User: A phenylalanine in a target loop, ringed by binder side chains, marks this site. The target is the N-sulphoglucosamine sulphohydrolase C-terminal domain-containing protein from a Verrucomicrobiota bacterium.

Target: MEESTRAVVTSDGWKLCLRDQDFNELYNLKGDPIEAHNLYYTGTYDAVIARGRDEIHRWQETTDDHLKI

Starting nanobody: EVQLQASGGGFVQPGGSLRLSCAASGSLSSLDHVGWFRQAPGKEREFVSAINLRRNDKSYYADSVKGRFTISRDNSKNTVYLQMNSLRAEDTATYYCAPLKNYPTPGRYDYWGQGTQVTVSS

Backbone model:
Amino acid sequence: MEESTRAVVTSDGWKLCLRDQDFNELYNLKGDPIEAHNLYYTGTYDAVIARGRDEIHRWQETTDDHLKI
Amino acid sequence: EVQLQASGGGFVQPGGSLRLSCAASGSLSSLDHVGWFRQAPGKEREFVSAINLRRNDKSYYADSVKGRFTISRDNSKNTVYLQMNSLRAEDTATYYCAPLKNYPTPGRYDYWGQGTQVTVSS
Repeated sequence: MEESTRAVVTSDGWKLCLRDQDFNELYNLKGDPIEAHNLYYTGTYDAVIARGRDEIHRWQETTDDHLKI
Repeated sequence: EVQLQASGGGFVQPGGSLRLSCAASGSLSSLDHVGWFRQAPGKEREFVSAINLRRNDKSYYADSVKGRFTISRDNSKNTVYLQMNSLRAEDTATYYCAPLKNYPTPGRYDYWGQGTQVTVSS
């Protein structure tokens, strides 16, 4: 596991990667299984991002992970 | 608040080159990341490239442009550049530059501006 990256794949097929002070990524795996199109910064998918961020932060709390993401 | 303005678009033949400019109204040093995006008619806006101004200009590229496009900055001119080489018809789009916002807050995408048109045709 990369020290500065945390990721989740949601049940509805989204992959979200969060990084400490670096570029984040969002992929729609159903329509883009090769992860060619980063959707994190395009402005359309903020609701998906928010749900995925909540999942990652919940994991951080349960595992005592203090990485700021 | 630093405003970013994209310019330098034009008409170019396949295989040609073009350099886009993203000029800042204030100091680039107040920004963490600047990104380039593009949108062709009838398509969603897509990420093209980004530069991390806080981490030694670490650069990122969409797979479709890797090896052909280079992002850079010139602090003395408060400008970020996108050098586009080996241009193809599918690179035809309106190009935008913007500061990257990591948190999903209201208005996160209100900074897109007018963009600059790049047209690649024979």

How do they meet?

Model: All structures and binding effects here are computed, not measured. Numbering each chain sequentially, the binder's His33, Ala50, Asn52, Tyr60 and Leu100 surround the target's Phe23. CDR3 also reaches the target's Tyr40, Tyr41 and a helix bearing Asp46 and Arg53. Each round makes substitutions in the incumbent, the best binder so far.

User: Up, down or flat: what do N52D and Y103E do to predicted binding?

Model: Up, and both carry forward. Binder Tyr103 rests against target Arg53, whereas Glu103 forms a salt bridge with it. Asp52 still touches target Phe23 but loses asparagine's hydrogen bond to the target's Gln21 backbone. The charge pairing plausibly drives the gain, though neither substitution is tested alone.

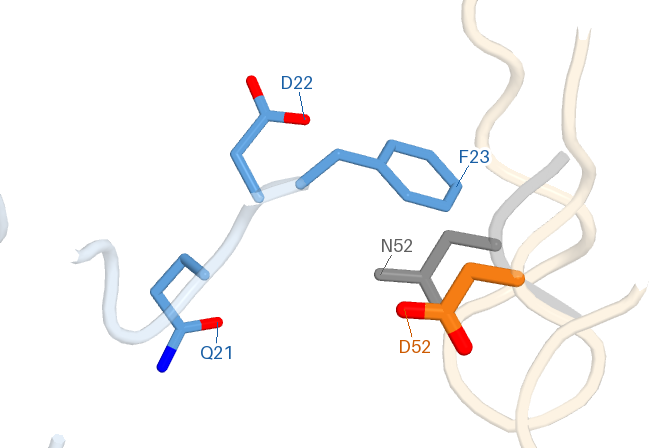
N52D beside target Gln21, Asp22 and Phe23, with the old side chain gray, the new one orange and target residues blue. Throughout, dashed lines are the polar contacts of just the one model drawn; some don't hold up in repeat predictions, and the text doesn't count them.

User: I only have budget for improvements. Does R55E with Y109F qualify?

Model: It doesn't; predicted binding falls sharply, and no reliable pose emerges. In the incumbent, Arg55 hydrogen-bonds to target Gln21, and Tyr109 lies against target Tyr41 and Gly43. Reversing a charge near target Asp22 or removing the hydroxyl could be responsible.

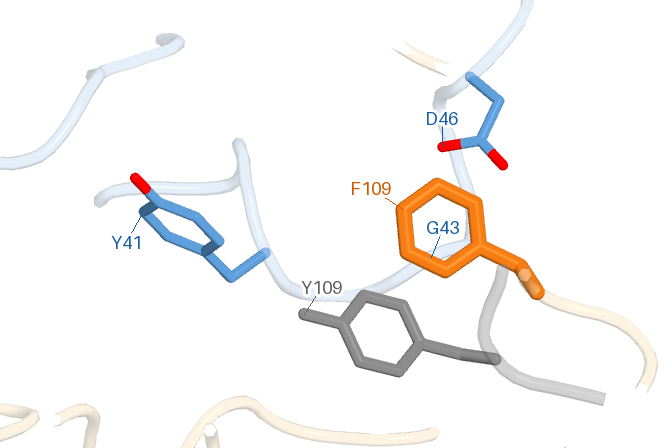
Y109F near target Tyr41, Gly43 and Asp46.

User: Is N102Q with R108I worse than the incumbent?

Model: Yes, far worse in the prediction, with no dependable placement. Binder Asn102 hydrogen-bonds to target Tyr40 and Tyr41, while Arg108 bonds to the Tyr40 backbone and pairs with target Asp46. Glutamine may reach too far, and isoleucine's side chain cannot make polar bonds.

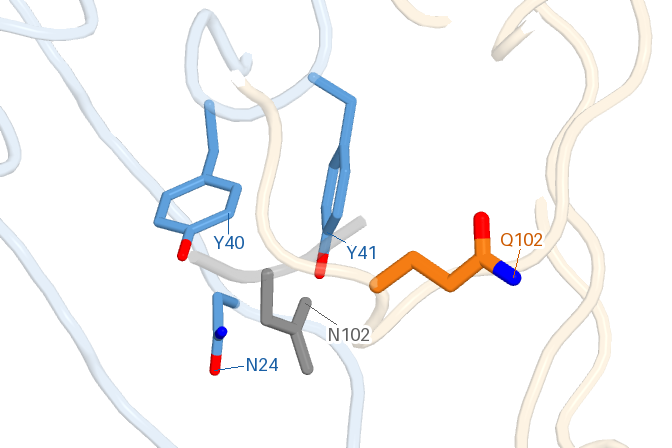
N102Q near target Asn24, Tyr40 and Tyr41.

User: Against the incumbent, does L100F with E103G improve binding?

Model: No, predicted binding declines steeply, leaving the pose uncertain. Binder Leu100 fits against both target Phe23 and Tyr41, where a ring may be too bulky. Glycine also gives up the salt bridge to target Arg53.

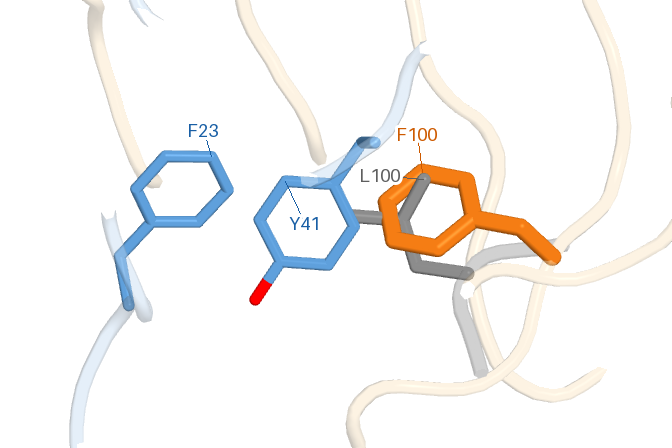
L100F beside target Phe23 and Tyr41.

User: Quick question: do K58I and L100Y help?

Model: No, the variant is predicted to bind much worse and finds no convincing pose. Isoleucine cannot reproduce Lys58's salt bridge to target Asp22 or its hydrogen bond to the target's Gln21 backbone. Tyrosine again puts a ring in Leu100's place.

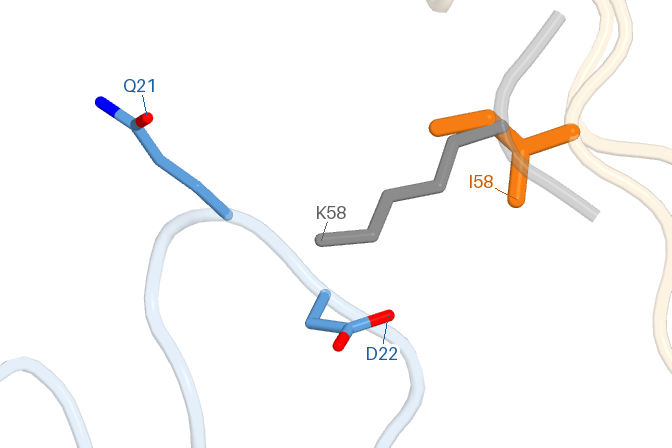
K58I near target Gln21 and Asp22.

User: Up, down or flat for S59T with P104L?

Model: Far down, by prediction, without a trustworthy pose. Binder Ser59 only grazes target Phe23, but Pro104 nestles against the target helix at Asp46, Ile49, Ala50 and Arg53. Losing proline's compact, rigid ring seems the likelier cause.

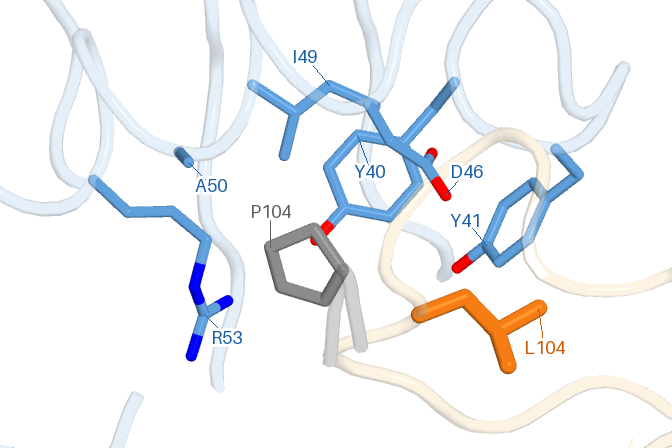
P104L laid onto the earlier design's pose, near target Asp46, Ile49, Ala50 and Arg53.

User: Does L100F with R108P earn a place in my budget?

Model: It doesn't; computed binding drops heavily, and the placement is unresolved. Phenylalanine may crowd target Phe23 and Tyr41. Proline removes Arg108's bonds to target Tyr40 and Asp46 and could also bend CDR3.

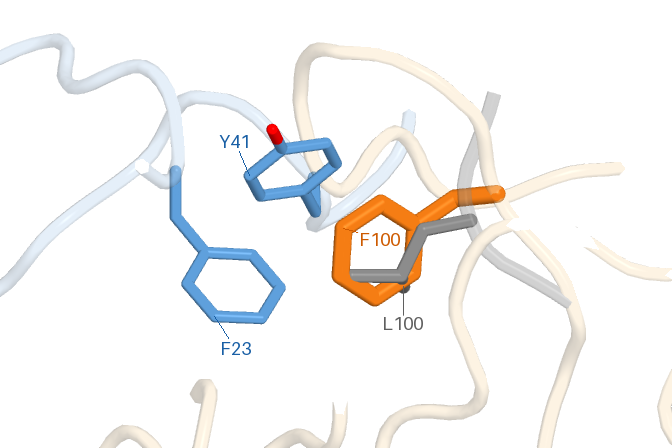
L100F laid onto the earlier design's pose, beside target Phe23 and Tyr41.

User: Is N102L with Y109F worse than the incumbent?

Model: Yes, it is predicted to be much worse, with no settled pose. Leucine's side chain cannot hydrogen-bond to target Tyr41, so a polar residue may be needed at 102. Y109F appears in an earlier loss too, however, so blame stays shared.

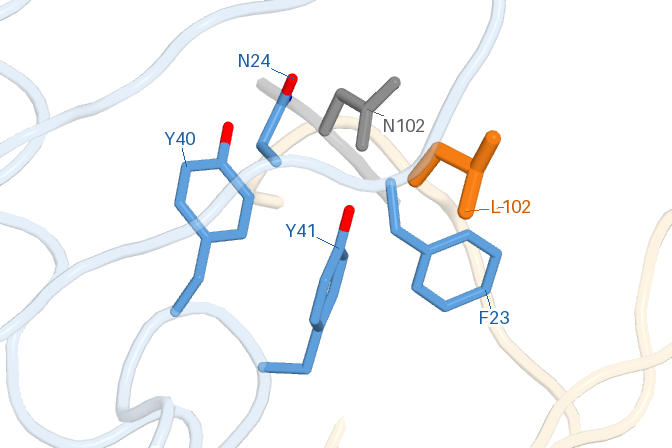
N102L near target Phe23, Asn24, Tyr40 and Tyr41.

User: Does binding improve with H33K and N102D?

Model: Yes, predicted binding improves, and both join the incumbent. Lys33 contacts target Phe23 as histidine does. Asp102, about asparagine's size, keeps the hydrogen bonds to target Tyr40 and Tyr41. Binder Lys58 loses its salt bridge to target Asp22, so the contacts do not explain the gain.

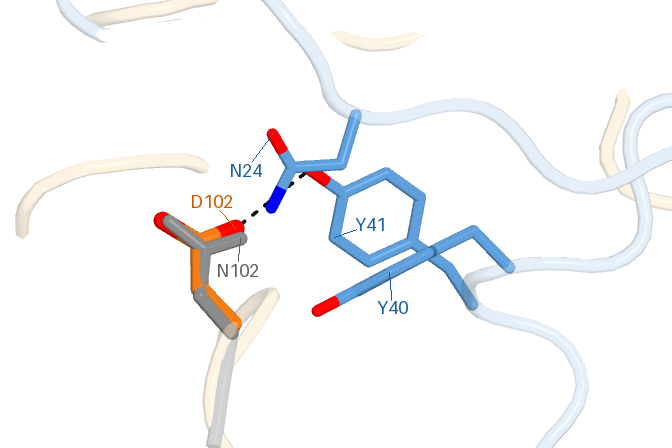
N102D near target Asn24, Tyr40 and Tyr41.

User: Do L100I and D102K make it bind better?

Model: No, it is expected to bind far worse, and no credible pose appears. Isoleucine branches closer to the backbone than leucine, perhaps fitting target Phe23 and Tyr41 poorly. Lysine puts a long, positive chain where short Asp102 bonds to target Tyr40 and Tyr41.

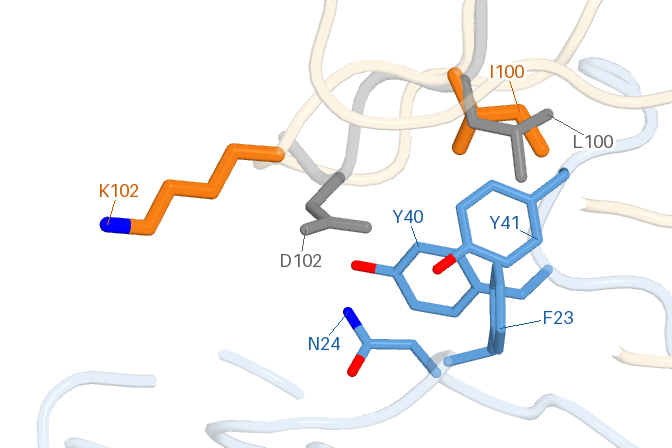
D102K and L100I laid onto the earlier design's pose, near target Phe23, Asn24, Tyr40 and Tyr41.

User: R108Y with Y109V: up, down or flat?

Model: Flat in the prediction, so the incumbent stays. Arg108's bonds to target Tyr40 and Asp46 disappear, as do Tyr109's contacts with target Tyr41 and Gly43. Neither replacement touches the target consistently, while binder Lys58 regains its salt bridge to target Asp22. Both original side chains look dispensable in this design.

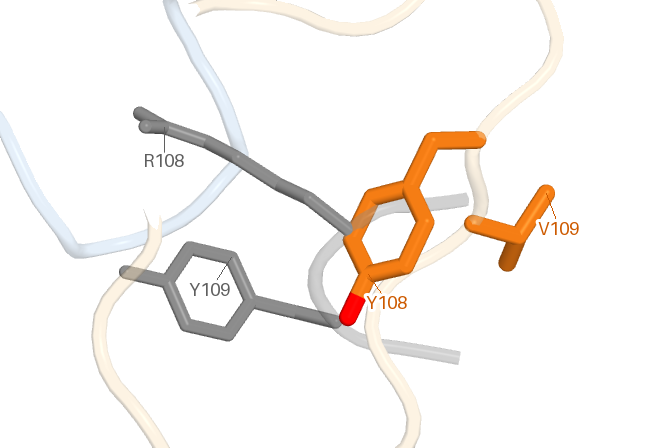
R108Y and Y109V, with the old binder laid onto the new pose and no target residue close enough to draw.

User: Would A50L with D102K qualify for the budget?

Model: It wouldn't; predicted binding plunges, with no reliable pose. Binder Ala50 sits against target Phe23, possibly leaving no room for leucine. Lysine again replaces the short hydrogen-bonding partner of target Tyr41.

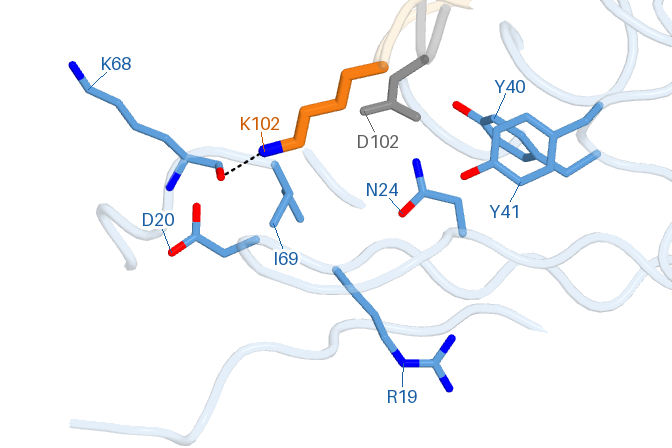
D102K with nearby target residues including Asn24, Tyr40 and Tyr41.

User: Is A50V with K58Q worse than the incumbent?

Model: Yes, far worse as modelled. Val50 still touches target Phe23, and Gln58 contacts that ring instead of Lys58's partner, target Asp22. Binder Tyr60 gains a hydrogen bond to target Asn38, but Leu100 leaves Phe23, and the framework's Glu44 and Phe47 lose target Tyr45 and Asn38, respectively. Extra bulk beside Phe23 may unsettle the wider fit.

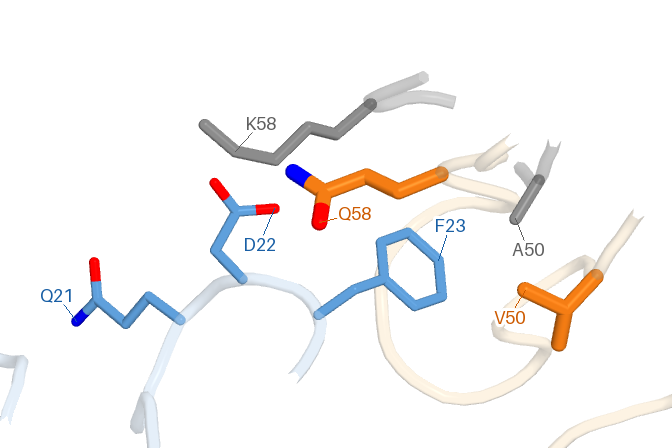
K58Q and A50V near target Gln21, Asp22 and Phe23.

User: Do E103L and P104R improve on the incumbent?

Model: No, predicted binding declines greatly, and the pose shifts. Leu103 touches target Ile69 instead of pairing with target Arg53, and Arg104 keeps none of proline's helix contacts. Binder Asp102 loses its hydrogen bonds to target Tyr40 and Tyr41, and Arg108 its bond to Tyr40. This suggests that Glu103 and Pro104 together position CDR3.

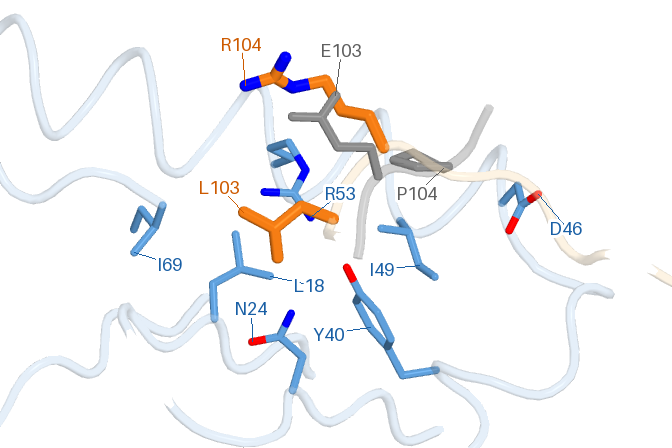
P104R and E103L near target Tyr40, Asp46, Ile49, Arg53 and Ile69.

User: Quick question: does S59A with L100Y bind better?

Model: No, much worse by prediction, and the pose is uncertain. Binder Ser59 has little contact with target Phe23 to lose, so suspicion falls on tyrosine crowding Leu100's place against target Phe23 and Tyr41.

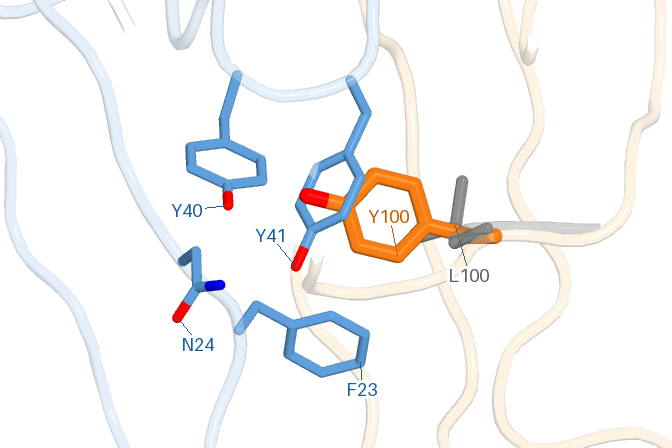
L100Y laid onto the earlier design's pose, near target Phe23, Asn24, Tyr40 and Tyr41.

User: Up, down or flat for D52N with R108V?

Model: Up, as predicted binding goes, and both are kept. Asp52 merely brushes target Phe23, whereas the restored asparagine packs against it and donates a hydrogen bond to the target's Gln21 backbone. Val108 gives up arginine's bonds and makes no lasting contact, and Tyr109 leaves target Gly43. Meanwhile, binder Lys33 and Arg45 gain hydrogen bonds to the backbones of target Asp22 and Thr42, respectively, and Lys58 pairs with Asp22 again. Neither substitution can be credited alone.

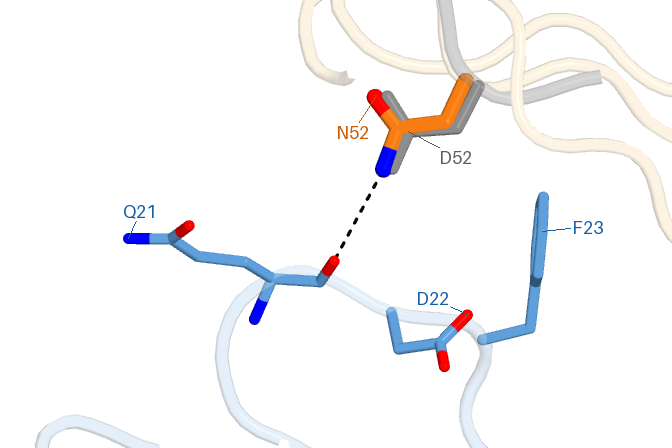
D52N near target Gln21, Asp22 and Phe23.

User: Which design comes out best, and what does this target want?

Model: The best carries H33K, N102D, Y103E and R108V. It is predicted to bind far better than the start, with moderate confidence in the interface.

Final sequence: EVQLQASGGGFVQPGGSLRLSCAASGSLSSLDKVGWFRQAPGKEREFVSAINLRRNDKSYYADSVKGRFTISRDNSKNTVYLQMNSLRAEDTATYYCAPLKDEPTPGVYDYWGQGTQVTVSS

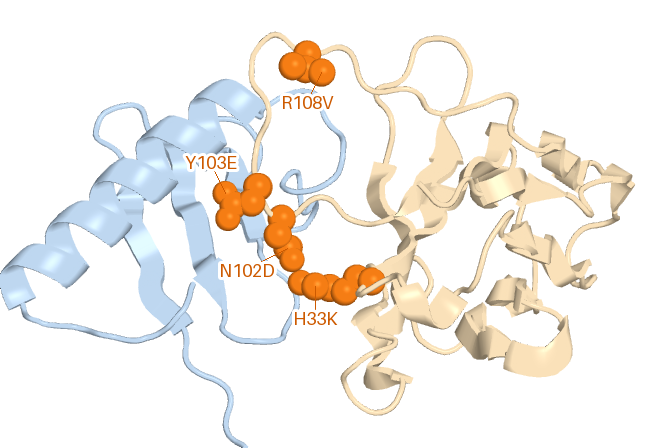
The whole final complex, with the target pale blue, the binder pale orange and side chains that differ from the start as orange spheres.

The predictions favor a close fit around target Phe23, with a small Ala50 and with Leu100 spanning Phe23 and Tyr41. Along the target's Gln21 and Asp22, they favor hydrogen-bond donors and positive charge from Lys33, Asn52 and Lys58. In CDR3, they favor a short, polar Asp102 for target Tyr40 and Tyr41, an acidic Glu103 for target Arg53, and a compact Pro104 against the helix. Position 108 need not touch the target.

Because substitutions come in pairs, the cautions are inferences: avoid bulk at binder position 50, rings or isoleucine at 100, long or greasy side chains at 102, and the loss of Lys58, Glu103 or Pro104.